# Changing a minibinder against very short patch repair endonuclease

Our target was the bacterial very short patch repair endonuclease.

Target sequence: MVRLDTLSPKERSERMSRVRGRDTKPEMKVRRLIHGMGYRYRLHAKDLPGTPDIVFRKHQKAIFVHGCFWHRHKDCKLARLPKSRTDFWIPKLEGNRRRDEINQKMLGYKGWQFIIVWECELKDAQSLIRKIRAFLD

Starting minibinder sequence: QEEILTSEERDERMFKLEDRGKDLLEKISKTKGDPRLQRKYMRELEEVIEQMNESEKQYERDNGDEFIQGYRFVQ

This is the structural model for those sequences.
Amino acid sequence: MVRLDTLSPKERSERMSRVRGRDTKPEMKVRRLIHGMGYRYRLHAKDLPGTPDIVFRKHQKAIFVHGCFWHRHKDCKLARLPKSRTDFWIPKLEGNRRRDEINQKMLGYKGWQFIIVWECELKDAQSLIRKIRAFLD
Amino acid sequence: QEEILTSEERDERMFKLEDRGKDLLEKISKTKGDPRLQRKYMRELEEVIEQMNESEKQYERDNGDEFIQGYRFVQ
Repeated sequence: MVRLDTLSPKERSERMSRVRGRDTKPEMKVRRLIHGMGYRYRLHAKDLPGTPDIVFRKHQKAIFVHGCFWHRHKDCKLARLPKSRTDFWIPKLEGNRRRDEINQKMLGYKGWQFIIVWECELKDAQSLIRKIRAFLD
Repeated sequence: QEEILTSEERDERMFKLEDRGKDLLEKISKTKGDPRLQRKYMRELEEVIEQMNESEKQYERDNGDEFIQGYRFVQ
């Protein structure tokens, strides 16, 4: 009967960092792959809609690294809704999807191309490398 | 957890921002022939997006426990 809500303030802050989706484990994996492929990039572009995790400003290309739960990845095991408190979670997660759409459309109007790398895609590094290379080449 | 009703005002504020964001996207699409006016709407949409980001940060701060617990059940 150990519950996560007994976390210390520090542990809570660290867990909230993961929930907010910056410098997450999936993001770090993608950054390592891109670095190993030899591309140069900038991180967390706050001047762009949606604050893309990785940007290539010379070519106006952006990569979002999305947690499958937070961004409601369609037909994904990692995006299953919690079994409790659905009256809180469903509106929150659907709102995230609506805001993702607004951000991504605005990014397009600013002349940028983007792809989304989903958390679940990290399982197959070679497939992910091919996806990223196809986007950046 | 009783945060649903206490966060109703924040939800309504976010819904209004999202609605305005959609309205601005429509205006941007309709002004492709008027670059000056289109850029004006794009700047307004950037301000809306910034406000949505700020409201979301406050919401996450106030409801962190629910985020952590819900994430655990999905994993």

All structures and shifts in binding were predicted by computation, and none was confirmed by measurement.

## 1. I68W

We began in the binder's third helix, where I68 rested against the target's L4, R12 and R15. The predicted effect of I68W on binding, judged against the starting design, was a reduction. The variant had no reliable placement on the target, so we could only suspect that tryptophan's broad ring fitted poorly.

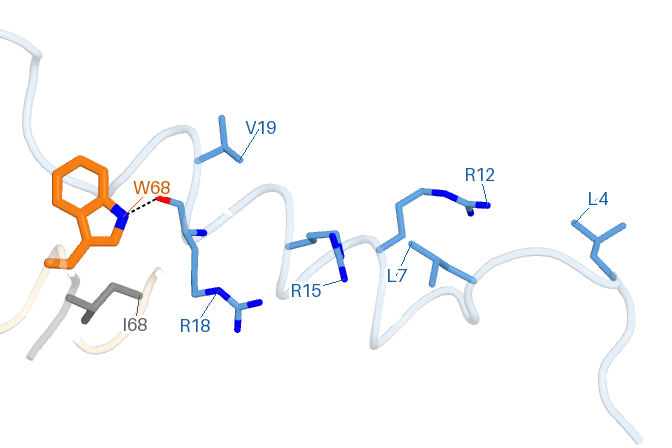
I68W is shown near target L4, R12 and R15, with the old side chain gray, the new one orange and target residues blue. In every panel, a dashed line is a polar contact in that particular model; only those that persist from model to model count as bonds in the text.

## 2. I49R

In the binder's second helix, I49 sat among target P49, I102 and M106. Put simply, I49R was predicted to make the binder stick far less tightly. No dependable complex emerged. Those neighbors were all nonpolar, and burying a long, charged side chain among them was probably costly.

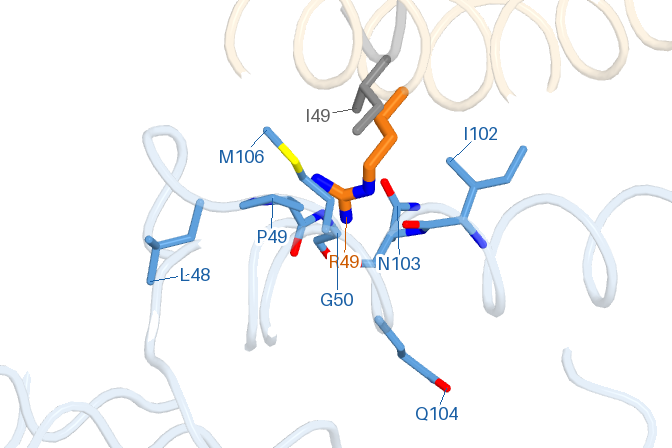
I49R is shown near target P49, I102 and M106, with the variant laid onto the earlier design's pose.

## 3. L45K

One turn away, binder L45 touched target M106. In the model, the sequence containing L45K bound with about the same tightness, so we kept the starting design. The binder docked differently, however, with the lysine just grazing target V19. This result therefore said little about whether a charge could sit beside M106.

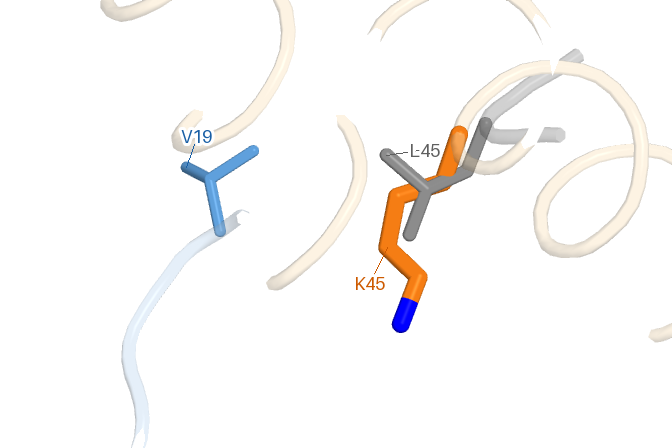
L45K is shown near target V19, with the old binder laid onto the new pose.

## 4. I49N

Back at binder I49, beside target P49, I102 and M106, came the uncharged amide of asparagine. The computed effect of I49N was a reduction in binding, and the docking was uncertain. With arginine and asparagine both unfavorable, the likely lesson was that this patch preferred a hydrophobic partner.

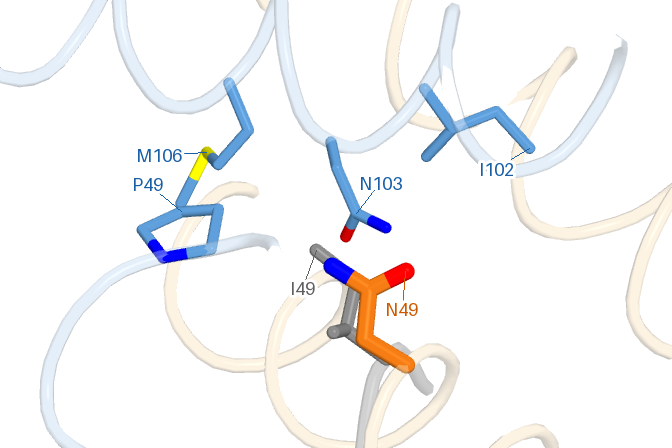
I49N is shown near target P49, I102, N103 and M106, with the variant laid onto the earlier design's pose.

## 5. M42I

Binder M42, also in the second helix, lay against target M106, Y109 and K110. M42I was predicted to make the binder hold on far less tightly. Its new contacts could not be trusted, but since both residues were hydrophobic, shape was the natural suspect: isoleucine lacked methionine's reach and flexibility.

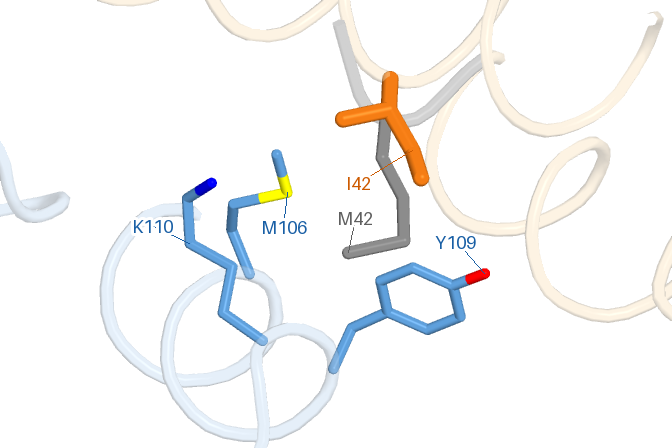
M42I is shown with target M106, Y109 and K110.

## 6. I68M

What about methionine in place of binder I68, next to target L4, R12 and R15? The sequence containing I68M bound more loosely in the prediction, with no well-defined arrangement. Neither a large ring nor a flexible chain had matched isoleucine, which suggested that its compact, branched shape mattered.

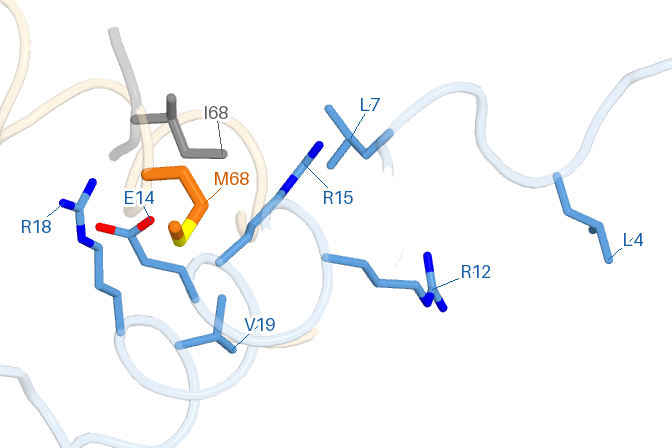
I68M is shown with target L4, R12, R15 and their neighbors.

## 7. E2I

Binder E2, in the opening loop, had no lasting contact with the target. The modelled effect of E2I, which traded an acid for a hydrophobic side chain, was a reduction in binding. The variant could not be placed reliably, and the contacts offered no explanation.

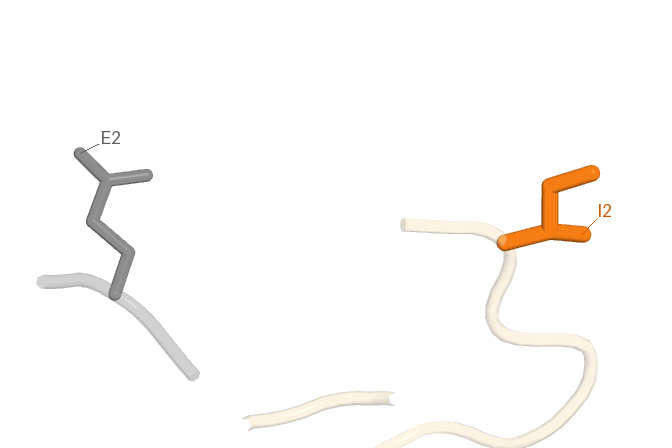
E2I is shown with the variant laid onto the earlier design's pose and no target residue close enough to draw.

## 8. L25I

In the binder's first helix, L25 nestled against target I102, K105 and Y109. Put simply, L25I was expected to make the binder stick less tightly, leaving the starting design still ahead. No clear binding geometry emerged. Moving the branch closer to the backbone may have spoiled the fit or made the helix less stable.

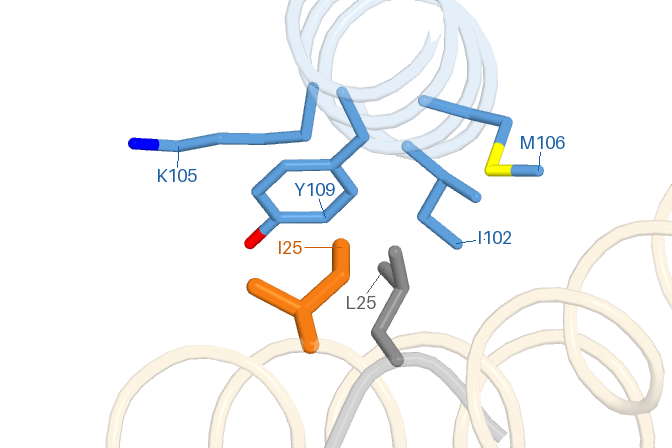
L25I is shown with target I102, K105, M106 and Y109.

## 9. R10Y

Earlier in that helix, binder R10 had no consistent partner on the target. The sequence containing R10Y was predicted to bind far more tightly, and it became the best design so far.

The tyrosine lay against target P91, and the binder shifted. Binder S7 gained a hydrogen bond to the backbone of target D87, while binder D11 and M14 met target P91 and G95, respectively. In exchange, binder M14 and E18 lost their contacts with target R99, including E18's salt bridge. Aromatic rings often pair well with proline, which may have helped, although the wider rearrangement could also have contributed.

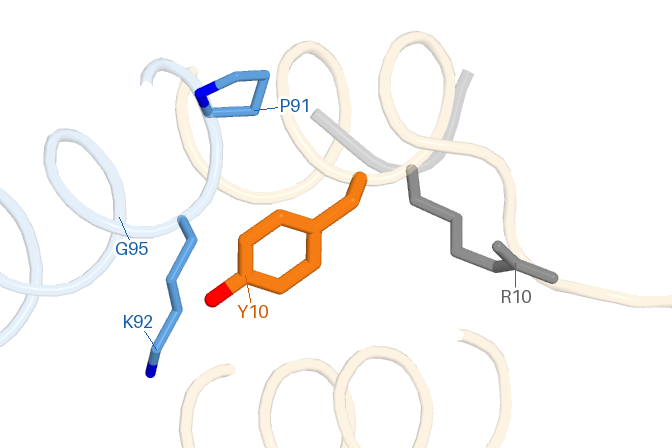
R10Y is shown near target P91, K92 and G95, with the old binder laid onto the new pose.

## 10. F67Y

With R10Y carried forward, F67 in the binder's third helix touched target F88 and W89. The predicted effect of F67Y, judged against the best design so far, was neutral, and we left it behind. The tyrosine only brushed F88, and binder E60 lost its salt bridge to target R20. Apparently neither the original packing nor that bridge was essential.

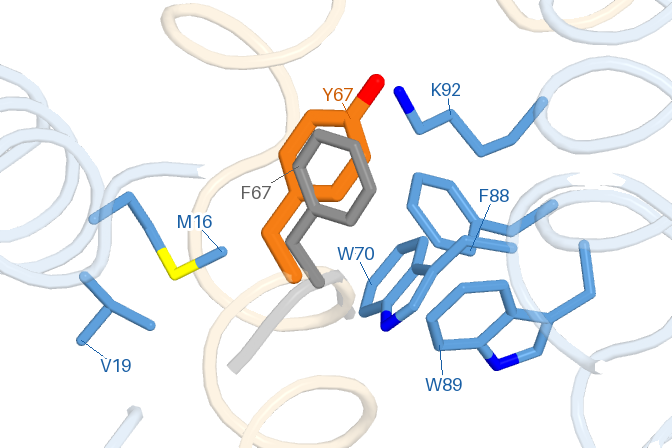
F67Y is shown with target W70, F88, W89 and K92.

## 11. M52Q

Binder M52 reached from the second helix to target R98, R99 and I102. In plain terms, M52Q gave a far weaker predicted grip. There was no trustworthy structure to inspect, but a polar amide was probably a poor substitute for methionine against isoleucine and the hydrocarbon stems of the arginines.

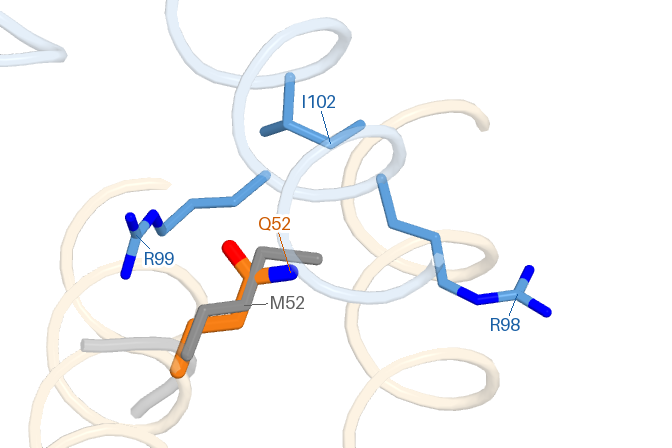
M52Q is shown near target R98, R99 and I102, with the variant laid onto the earlier design's pose.

## 12. Y71Q

In the third helix, binder Y71 leaned on target W70. The sequence containing Y71Q bound far more loosely in the model. Glutamine found no stable contact, the binder moved, and the bridge from binder E60 to target R20 disappeared. Because F67Y had shed that bridge without penalty, the missing aromatic ring was the likelier cause.

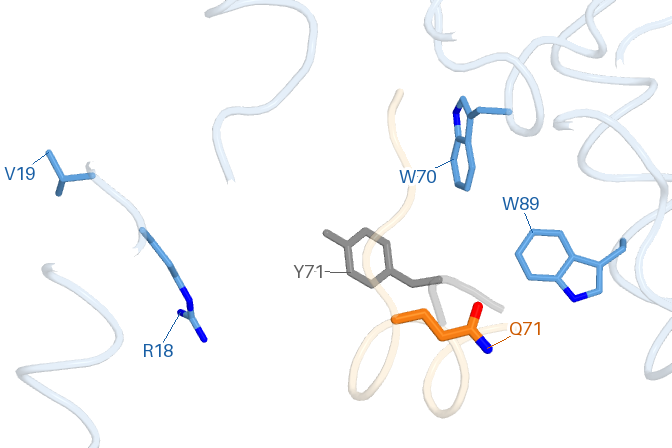
Y71Q is shown with target R18, V19, W70 and W89.

## 13. S29V

Binder S29, in the first helix, contacted target Y109. The computed effect of S29V on binding was neutral, so serine stayed. Valine still met Y109, while binder M52 lost target I102 and binder E60 lost target R20. The extra nonpolar surface perhaps added little, or was offset elsewhere.

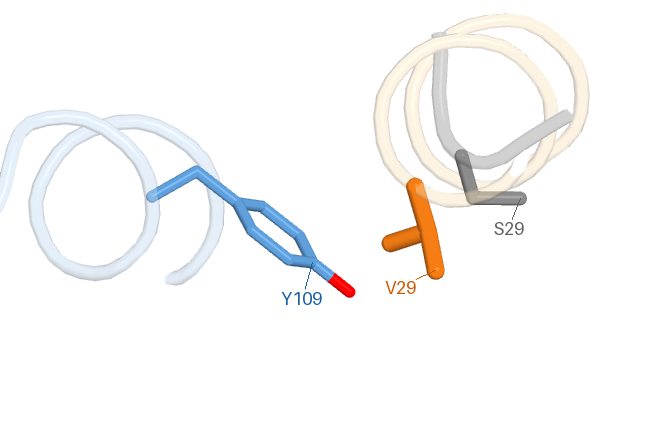
S29V is shown beside target Y109.

## 14. F67D

Next, an acid replaced binder F67, the ring against target F88 and W89. Put simply, F67D was predicted to leave the binder sticking much as before, and it was not kept.

The aspartate sat near the like charge of target D5. As the binder shifted, it gained a backbone hydrogen bond from N63 and a salt bridge from D65, both to target R85. Binder D11, M52 and E60 lost target P91, I102 and R20, respectively. Gains and losses may have roughly cancelled.

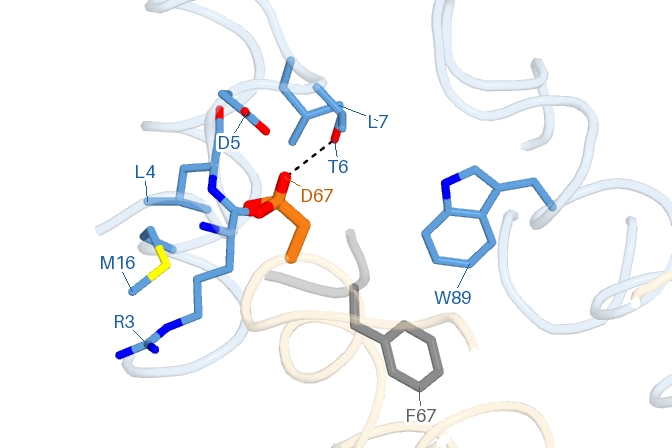
F67D is shown with target R3, L4, D5 and W89.

## 15. F15W

Binder F15, in the first helix, lay along target R98. The sequence containing F15W bound with essentially unchanged predicted tightness, so phenylalanine remained. Tryptophan touched the same arginine and gained no other partner, suggesting that the smaller ring already covered the useful surface.

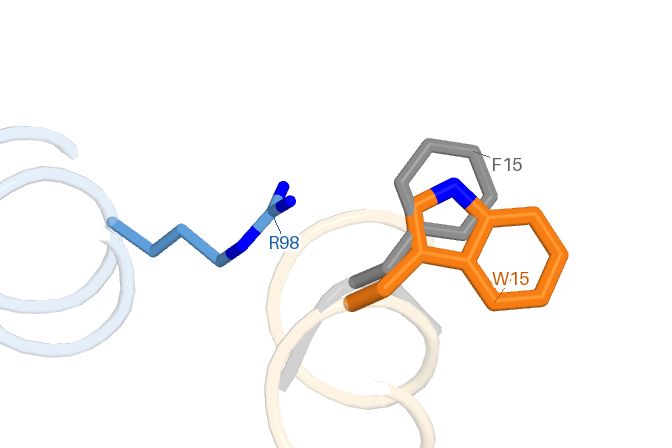
F15W is shown beside target R98.

## 16. Y71F

This variant removed just the hydroxyl from binder Y71, the neighbor of target W70. The modelled effect of Y71F on binding was neutral, and we retained tyrosine. Phenylalanine made only glancing contact with target W89. Set beside the glutamine result, this suggested that the ring mattered more than the hydroxyl, though such light contact did not explain why.

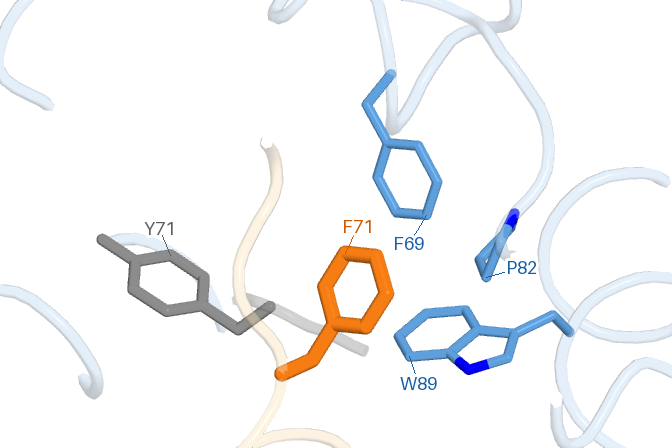
Y71F is shown near target F69, P82 and W89, with the old binder laid onto the new pose.

## 17. K22F

Binder K22, in the first helix, formed a salt bridge with target E101. K22F was predicted to make the binder stick more tightly, and R10Y/K22F became the best design so far.

The phenylalanine settled against target R98, E101 and I102, where its broad nonpolar face plausibly outweighed the lost bridge. The binder also moved. Its S7 now touched target F88 and hydrogen-bonded to target K92, which also formed a salt bridge with binder D11. Meanwhile, binder S7, Y10 and M14 gave up target D87, P91 and G95, respectively.

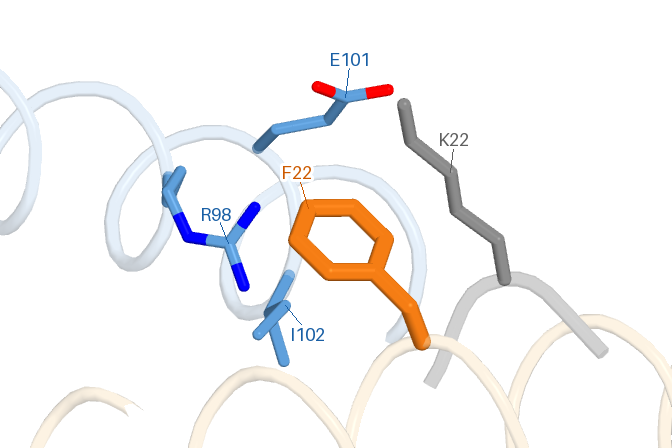
K22F is shown with target R98, E101 and I102.

## 18. V74K

In the binder's tail, V74 touched target F69 and made a backbone hydrogen bond to target E119. The sequence containing V74K bound about as tightly in the prediction, so valine stayed. The binder shifted, and lysine only skimmed target W70. The valine's contacts therefore seemed dispensable.

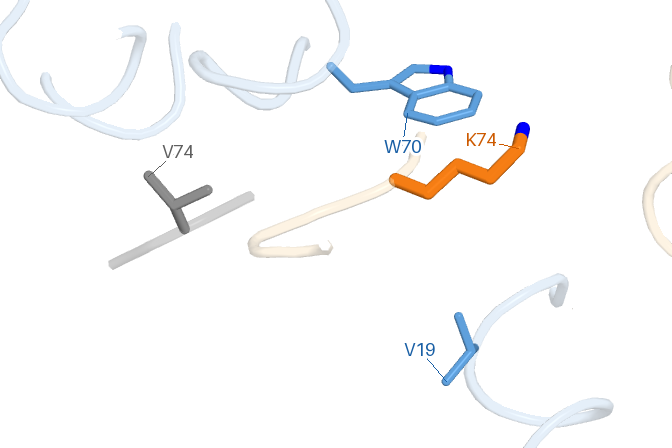
V74K is shown near target V19 and W70, with the old binder laid onto the new pose.

## What the predictions favored

The best design overall was R10Y/K22F, with a confidently modelled interface and far better predicted binding than the start.

Final sequence: QEEILTSEEYDERMFKLEDRGFDLLEKISKTKGDPRLQRKYMRELEEVIEQMNESEKQYERDNGDEFIQGYRFVQ

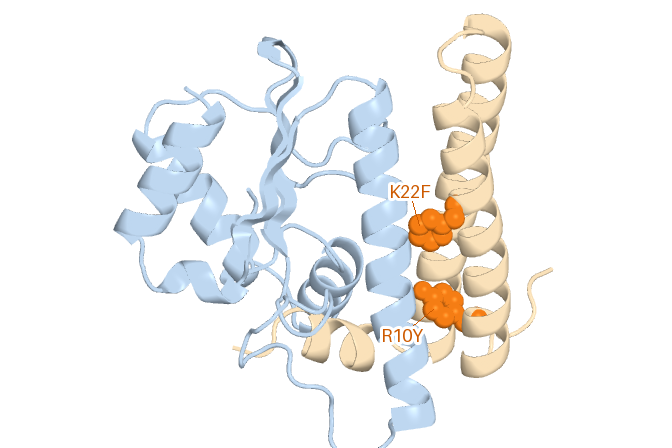
The whole final complex is shown with the target pale blue, the binder pale orange and the R10Y/K22F side chains as orange spheres.

So what did this target want? Above all, the predictions favored well-fitted hydrophobic side chains along the target helix from R98 to K110. On the binder, that meant phenylalanine at 22, leucine at 25, methionine at 42 and 52, and isoleucine at 49, with either phenylalanine or tryptophan at 15. Around them, binder D11, E18, D19 and E46 formed salt bridges with the target's lysines and arginines, although no variant tested those acids.

Elsewhere on the binder, the predictions strongly favored tyrosine over arginine at 10, even though its contact with target P91 did not survive in the final model. They also favored an aromatic ring at 71, finally beside target F69, W70 and W89, and isoleucine at 68, tested only in the starting design. Binder positions 29, 45, 67 and 74 tolerated the changes tried, sometimes with altered docking.

The changes to avoid, by these predictions, were polar or charged side chains at binder position 49, glutamine at 52 or 71 and, for unexplained reasons, isoleucine at 2. Even hydrophobic replacements were disfavored at 25, 42 and 68, where the target appeared to need the right shape as well as the right chemistry.